User: An arginine on one helix of my target, a Nocardia ROK family protein, meets both chains of an antibody Fv.

Target: MTVLALEIGAAGFAASRVAAGIGTRDIRRIPVPADGVWDACRDLLLDVAGDDEITAVGIACPSPIDRSGGVVAPAGITQWHGGFGIVAAVRRLFPVAIVRMASDGLCLTLAE

Starting Fv: VH: EVQLQQSGTVLARPGTSVKMSCKASGYDFKKYYIHWVKQRPGQGLEWIGSILLVRGIINYKQKFKGKAKLTAVTSASTAYMEVNSLTNEDSAVYYCTRENFELGLDYWGQGTLVTVSA VL: DIQMTQTTSSLSASLGDRVTIGCRASQDIYKFLNWYQQKPDGAVRLLIYYANQLHSGVPSRFSGSGSGTHFSLTISNLEQEDIGTYFCHQDLGLPMTFGSGTKLEIK

Here is the predicted structure of the unmutated complex.
Amino acid sequence: MTVLALEIGAAGFAASRVAAGIGTRDIRRIPVPADGVWDACRDLLLDVAGDDEITAVGIACPSPIDRSGGVVAPAGITQWHGGFGIVAAVRRLFPVAIVRMASDGLCLTLAE
Amino acid sequence: EVQLQQSGTVLARPGTSVKMSCKASGYDFKKYYIHWVKQRPGQGLEWIGSILLVRGIINYKQKFKGKAKLTAVTSASTAYMEVNSLTNEDSAVYYCTRENFELGLDYWGQGTLVTVSA
Amino acid sequence: DIQMTQTTSSLSASLGDRVTIGCRASQDIYKFLNWYQQKPDGAVRLLIYYANQLHSGVPSRFSGSGSGTHFSLTISNLEQEDIGTYFCHQDLGLPMTFGSGTKLEIK
Repeated sequence: MTVLALEIGAAGFAASRVAAGIGTRDIRRIPVPADGVWDACRDLLLDVAGDDEITAVGIACPSPIDRSGGVVAPAGITQWHGGFGIVAAVRRLFPVAIVRMASDGLCLTLAE
Repeated sequence: EVQLQQSGTVLARPGTSVKMSCKASGYDFKKYYIHWVKQRPGQGLEWIGSILLVRGIINYKQKFKGKAKLTAVTSASTAYMEVNSLTNEDSAVYYCTRENFELGLDYWGQGTLVTVSA
Repeated sequence: DIQMTQTTSSLSASLGDRVTIGCRASQDIYKFLNWYQQKPDGAVRLLIYYANQLHSGVPSRFSGSGSGTHFSLTISNLEQEDIGTYFCHQDLGLPMTFGSGTKLEIK
């Protein structure tokens, strides 16, 4: 059982594995690229996941524009200005995982 | 340039199988879904299924489970679809298309015409 | 399965016209709705993704709108090259589904 955490912010993306009772481990970070923003985020998630079966993914992003649909439009990501379906995109990578958007508190945990 | 080049027209007899190909170029093949779409003459588009190599994921519309088989070879950047037990209902143009999670089905192959006749 | 409905099967218009094509989903699909053009020779291209986002290389006279269950594609200043069939498509869930298409002809 492997759980991933993804933080989306103006400074870029951060992802890690999350172990029960221990918290996040080996946080990977990337800046927002000039183009191919989802491609970069996807590659980050694939790197962190490795060959593991992912059972859950928690996503933290300030300013979701449609929490029910899992849609975000973060200020620092121009390509996503019209909205990006981050939950749907993550589910396509990890179809058996429970994917949920979390509060901004998760972002602070990933930043440690 | 992203391109999807599909194999040529197939004339097939009922009860046989056909295997068609979709050769991709211009991007990292294993990291994107390839979808297959059927269009019978004078009709709309029908989704068959999809494949994502990097995670080993294959999806099928229920009616095509056991009827269509999706495979792919990373080293050749080629996706394949085999349709078995052919009938007249399988006569159609079959498209392959790439899913960009950000941009929908953003590139389409030219289609493969399959004609099944006795 | 999510059903996509395009009630207008064909549409005839003049060069320079403004044309609107509708699409309805059987359930809430938020903005997970795309539009495709199929040329008479069978070539298919993406026009609009995520309900209202213009795909690269598509002329700005194409625009999309809507969310939830009601969507439309608008073509301003209709040109000869716009002849073809237009399909809506939902990619929220599997199976992915398409509308039946609206064939556009120039008078």

How is that arginine held?

Expert: Target Arg92 forms a salt bridge with heavy-chain (HC) Glu99 and hydrogen bonds with HC Tyr33 and the backbone of light-chain (LC) Asp91. Numbering is sequential along each chain, and residues without HC or LC belong to the target. All structures and changes in binding here are predictions, not measurements.

User: What does HC Lys31→Tyr/HC Leu53→Thr/HC Glu102→Asp/LC His55→Ala do?

Expert: It ranks far worse than the start, which remains the incumbent. No reliable pose emerges. Originally, HC Lys31 pairs with Asp43, while HC Glu102 lies against Trp38 and Phe84 and hydrogen-bonds to Trp80; the other two lack stable contacts. Aspartate may be too short, but no single mutation can be blamed.

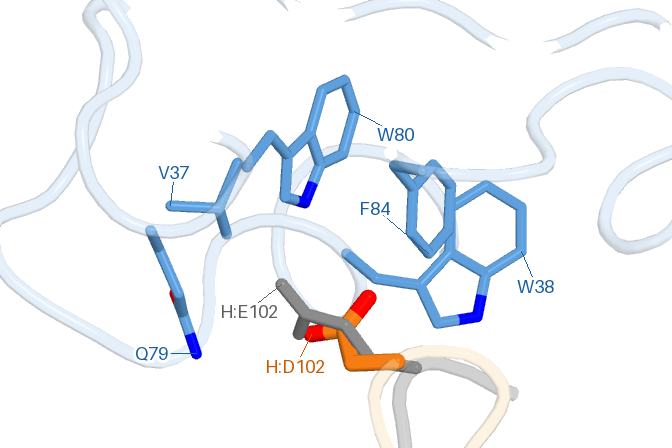
HC Glu102→Asp is shown near Trp38, Trp80 and Phe84, with the old side chain gray, the new one orange and target residues blue. Only one of the repeated predictions is pictured each time, with dashes for its possible hydrogen bonds; the text goes by what most predictions agree on, which may be fewer bonds.

User: And HC Tyr32→Asp/HC Glu99→Phe?

Expert: Predicted affinity decreases sharply, and the Fv cannot be placed with confidence. HC Tyr32 ordinarily hydrogen-bonds to Asp39 and rests on Arg42. Putting an acid beside Asp39 while removing the salt-bridge partner of Arg92 plausibly spoils both patches.

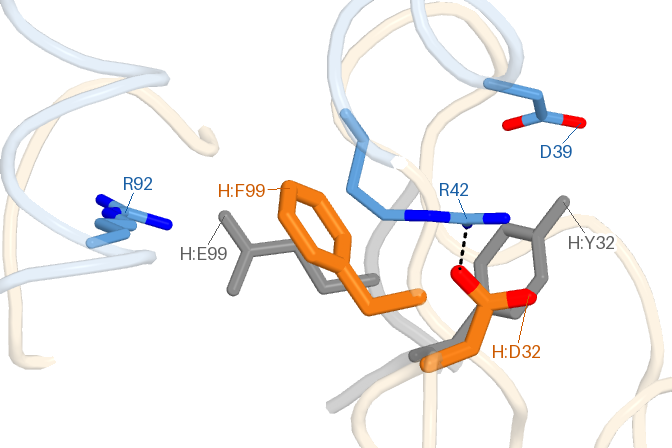
HC Tyr32→Asp/HC Glu99→Phe appears with Asp39, Arg42 and Arg92.

User: How does LC Lys31→Gln fare?

Expert: It is computed to be unfavorable. The lysine only grazes Gly82, and glutamine grazes Gly82 and Gly83, while LC Tyr30 gains contact with Asp66. These contacts do not explain the loss.

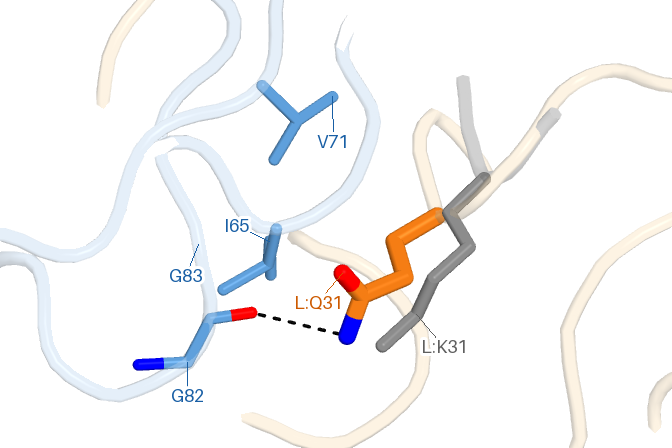
LC Lys31→Gln is drawn near Val71, Gly82 and Gly83.

User: What about LC Asp91→Ser?

Expert: The modelled interface improves, making this the incumbent. Both residues hydrogen-bond to Arg92 through their backbone, so that bond needs no acidic side chain. Perhaps a small neutral residue costs less to shield from water, though the contacts leave the cause open.

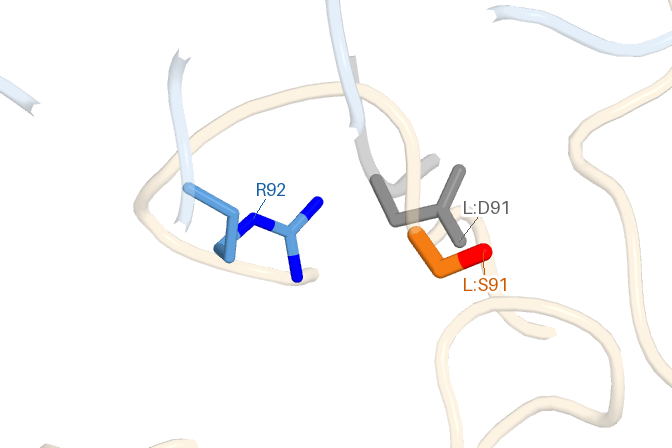
LC Asp91→Ser is shown beside Arg92.

User: What happens with HC Asn100→Tyr?

Expert: This mutation is predicted to weaken binding and is dropped. Asparagine brushes Asp39, whereas tyrosine finds no lasting contact. HC Glu102 loses its hydrogen bonds to Trp80 and the Trp38 backbone, HC Tyr32 stops packing against Asp39, and HC Lys31 nears the like-charged Arg42. The bulky ring may displace the CDR-H3 loop.

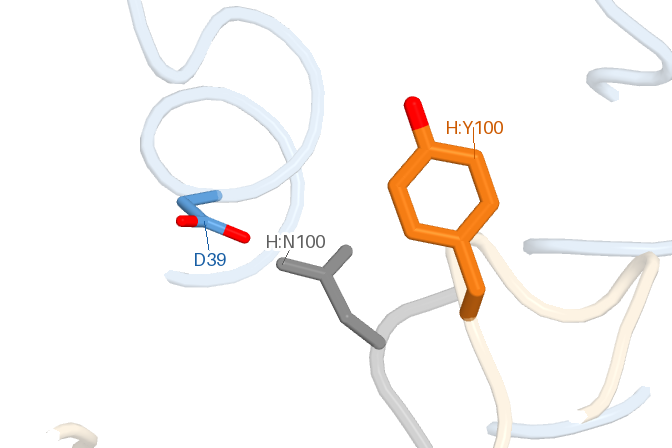
HC Asn100→Tyr appears beside Asp39.

User: And HC Lys31→Gln/HC Tyr32→Phe?

Expert: The pair ranks far below the incumbent, with no trustworthy pose. Glutamine lacks the charge that pairs with Asp43, and phenylalanine lacks the hydroxyl likely to bond with Asp39. Either loss could matter.

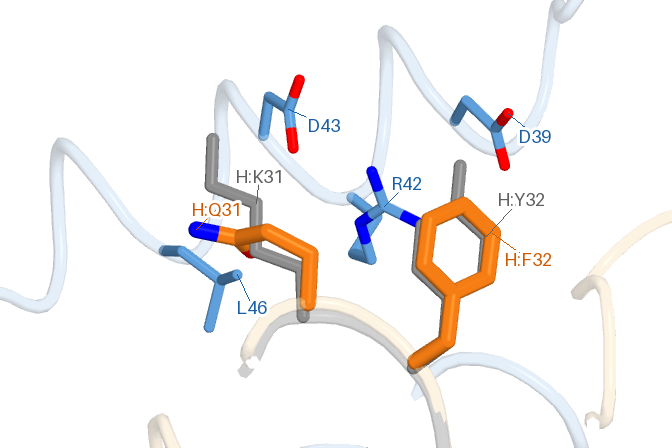
HC Lys31→Gln/HC Tyr32→Phe is overlaid on the earlier design's pose, near Asp39, Arg42 and Asp43.

User: What does HC Tyr32→Gln do alone?

Expert: Predicted affinity decreases. Tyrosine hydrogen-bonds to Asp39 and lies against both it and Arg42, while glutamine hardly reaches either. Polarity alone seems insufficient: the ring probably supplies packing and holds the hydroxyl in place.

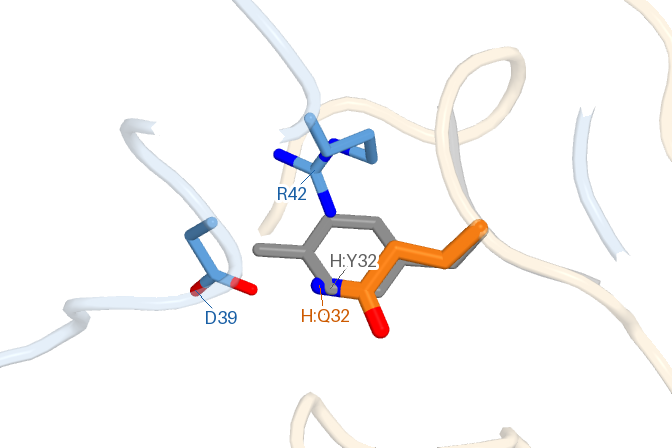
HC Tyr32→Gln is drawn with Asp39 and Arg42.

User: How about LC Phe32→Glu/LC Tyr50→Gln?

Expert: The ranking is essentially unchanged, so the incumbent stays. LC Phe32 covers Gly85 and Ala88, where glutamate makes no stable contact. LC Tyr50 rests on Gly83 and bonds to its backbone, whereas glutamine merely skims Phe84. Those aromatic contacts may contribute little, or something unseen offsets their loss.

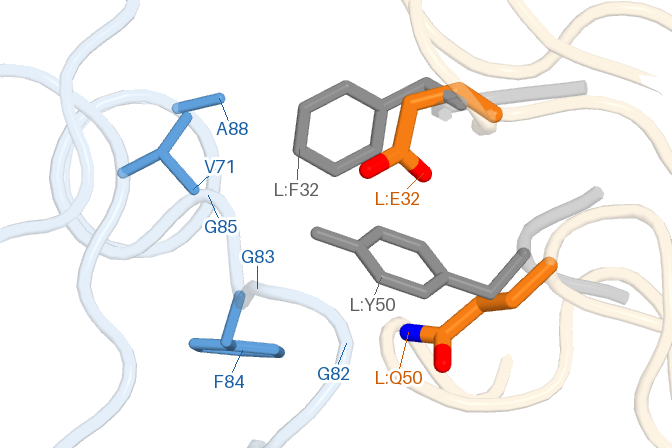
LC Phe32→Glu/LC Tyr50→Gln appears near Gly83, Phe84, Gly85 and Ala88.

User: And HC Asn100→Lys?

Expert: The modelled interface deteriorates greatly. Lysine turns a faint contact with Asp39 into a salt bridge, but HC Glu102 comes away from Phe84. As with tyrosine, a larger side chain may disturb the loop, at a cost the new charge pair cannot repay.

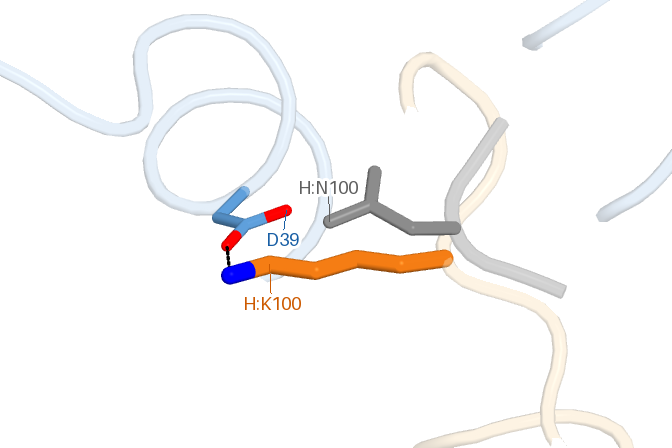
HC Asn100→Lys is shown with Asp39.

User: What comes of HC Lys31→Leu/LC Tyr50→Phe?

Expert: Predicted affinity increases, and both mutations carry forward. HC Leu31 gives up the Asp43 salt bridge but still lies against Arg42, now without a positive charge beside it. LC Phe50 loses the hydrogen bond to Gly83 yet contacts both Gly83 and Val71. Nonpolar packing may suit both spots, though this round cannot divide the credit.

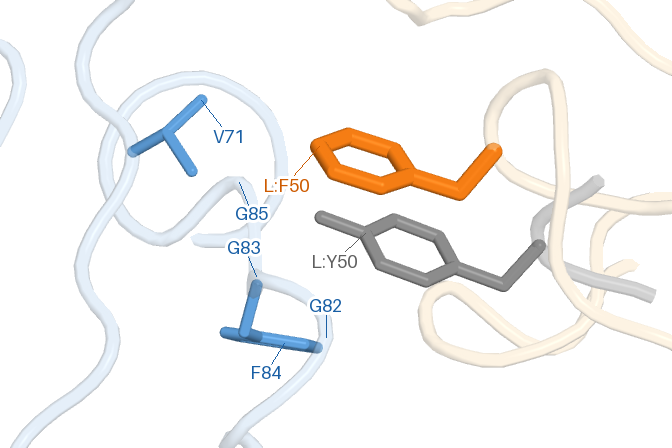
LC Tyr50→Phe is drawn near Val71 and Gly83.

User: What about HC Phe29→Leu/HC His35→Ser/HC Leu52→Phe/HC Phe101→Glu?

Expert: This set is computed to be favorable and becomes the incumbent. HC Glu101 keeps the phenylalanine's contacts with Trp38, Ala89 and Arg92, trades Phe84 for Leu93, and adds a hydrogen bond to Trp38 and a salt bridge to Arg42. Its methylenes appear to serve the nonpolar surface while its carboxylate reaches polar partners.

HC Phe52 settles against Leu46 and Leu93, where leucine only brushed Arg92 and Leu93. HC Ser35 loses the histidine's hydrogen bond to Arg92, and HC position 29 has no stable contact either way. Elsewhere, HC Asn59 gains a hydrogen bond to Arg92, HC Asn100 gains one to Asp39, and HC Leu31 now meets Arg42 through its own backbone instead of by packing. No mutation's share is isolated.

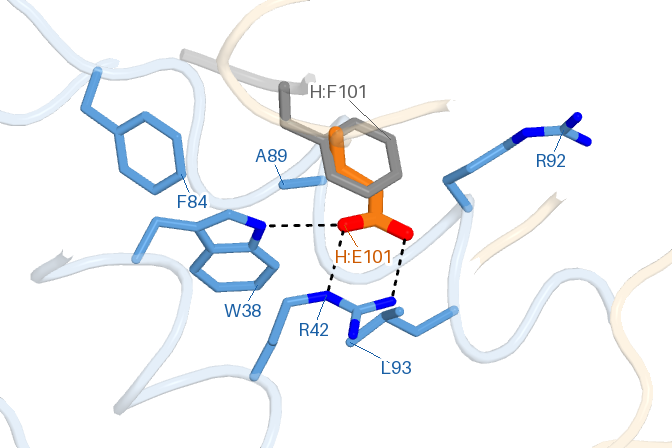
HC Phe101→Glu appears among Trp38, Arg42, Ala89, Arg92 and Leu93.

User: How does HC Glu99→Gly/HC Glu101→Asp fare?

Expert: It is predicted to weaken binding greatly, leaving the pose uncertain. Glycine removes the salt bridge to Arg92 and may loosen the loop, while the shorter aspartate may fail to reach Trp38 and Arg42.

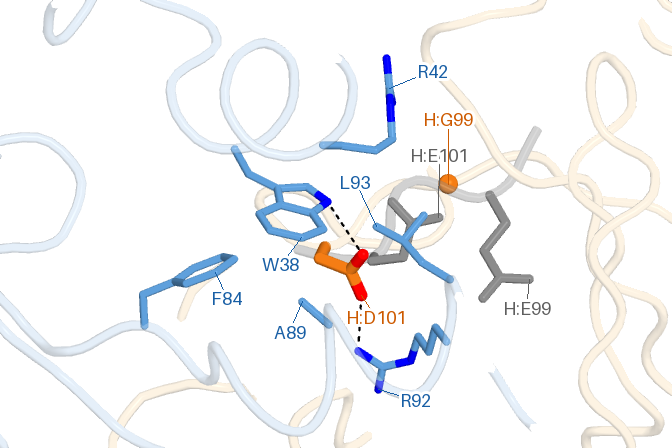
HC Glu99→Gly/HC Glu101→Asp is shown with Trp38, Arg42 and Arg92.

User: And HC Leu31→Tyr/HC Glu101→Arg/LC Leu92→Ala/LC Leu94→Gly?

Expert: That combination ranks far worse. HC Arg101 touches Trp38 and Phe84 but loses the glutamate's hydrogen bond and salt bridge, and a positive charge probably fits poorly between Arg42 and Arg92. HC Tyr31 swaps the backbone bond for packing against Arg42 and Leu46, and the trimmed LC residues lose faint contacts with Ala88 and Arg92. Although HC Leu103 now reaches Arg92, HC Phe52 leaves Leu46, and HC Asn59 and HC Asn100 lose their hydrogen bonds.

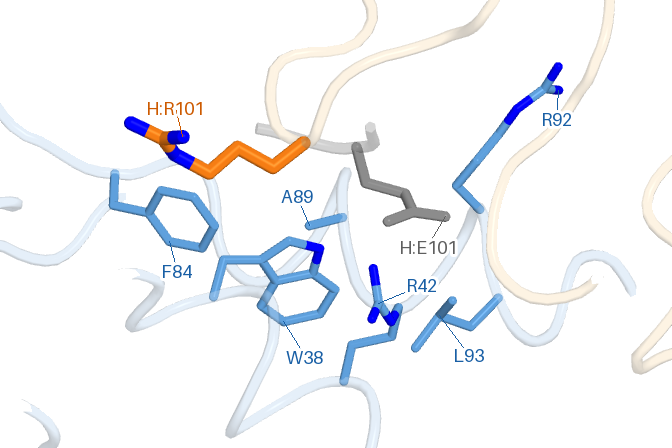
HC Glu101→Arg is drawn among Trp38, Arg42, Phe84 and Arg92.

User: What does HC Tyr32→Thr/HC Tyr33→Ile do?

Expert: Predicted affinity decreases steeply, and no dependable pose remains. The tyrosines lie against Arg42 and Arg92 and hydrogen-bond to Asp39 and the Arg92 backbone. Short, branched replacements probably cannot cover those distances.

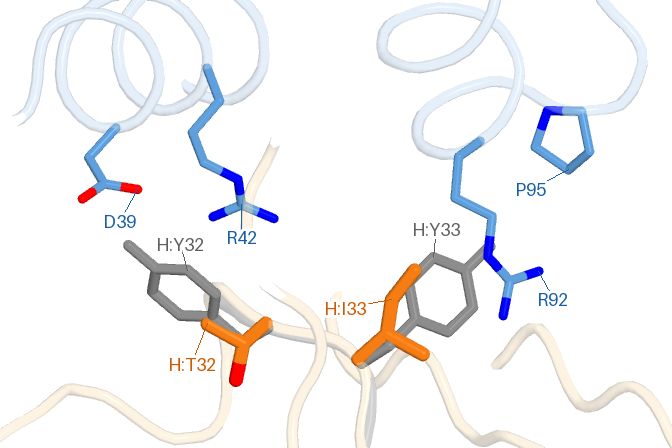
HC Tyr32→Thr/HC Tyr33→Ile is superimposed on the earlier design's pose, near Asp39, Arg42 and Arg92.

User: How about HC Tyr32→Trp/HC Asn59→Gln/HC Asn100→Trp/HC Glu101→Leu?

Expert: The modelled interface deteriorates severely, so the incumbent stands. HC Trp32 lies against Asp39 and Arg42 and HC Trp100 grazes Asp39, but both hydrogen bonds to that acid vanish. HC Leu101 retains only packing against Trp38, while HC Gln59 preserves the bond to Arg92. HC Phe52 also leaves Leu46, and HC Glu102 leaves Trp38. Hydrophobic bulk seems a poor substitute for this polar network.

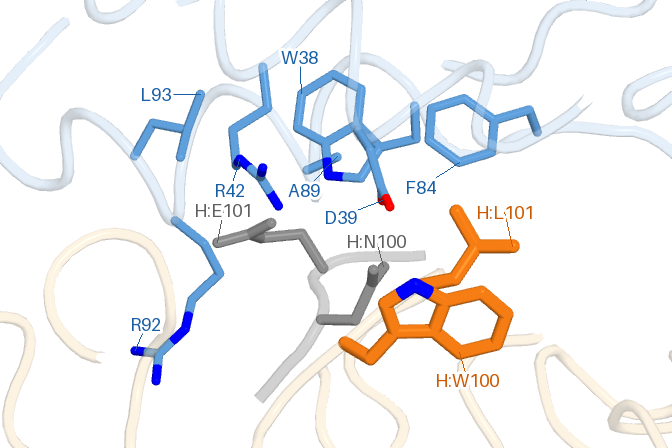
HC Asn100→Trp/HC Glu101→Leu appears with Trp38, Asp39 and Arg42.

User: Which design is best overall?

Expert: The one from round eleven, which ranks far better than the start and has a confidently predicted interface. It carries HC Phe29→Leu/HC Lys31→Leu/HC His35→Ser/HC Leu52→Phe/HC Phe101→Glu/LC Tyr50→Phe/LC Asp91→Ser.

Final Fv: VH: EVQLQQSGTVLARPGTSVKMSCKASGYDLKLYYISWVKQRPGQGLEWIGSIFLVRGIINYKQKFKGKAKLTAVTSASTAYMEVNSLTNEDSAVYYCTRENEELGLDYWGQGTLVTVSA VL: DIQMTQTTSSLSASLGDRVTIGCRASQDIYKFLNWYQQKPDGAVRLLIYFANQLHSGVPSRFSGSGSGTHFSLTISNLEQEDIGTYFCHQSLGLPMTFGSGTKLEIK

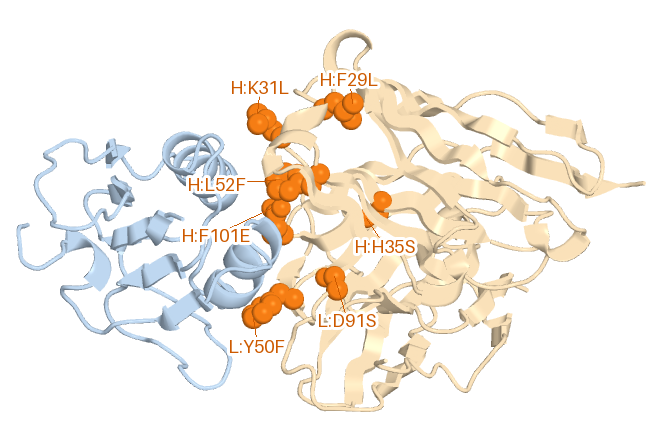
The whole final complex shows the target in pale blue and the binder in pale orange, with side chains that differ from the start as orange spheres.

User: What does this target want from a binder?

Expert: The predictions favor glutamates facing its arginines, with HC Glu99 at Arg92 and HC Glu101 at Arg42 and Trp38. They also favor tyrosines that both pack and hydrogen-bond at HC positions 32 and 33, a compact asparagine at HC position 100, and HC Glu102 seated against Trp38 and Phe84. Around that core, the best model places HC Phe52 against Leu46 and Leu93, LC Phe50 against Val71, and uncharged residues at HC position 31 and LC position 91.

They disfavor enlarging HC Asn100, replacing those tyrosines, and shortening, neutralizing or reversing the CDR-H3 acids. Of these preferences, only those at HC positions 32 and 100 and LC position 91 rest on single mutations; the others are inferred from combinations.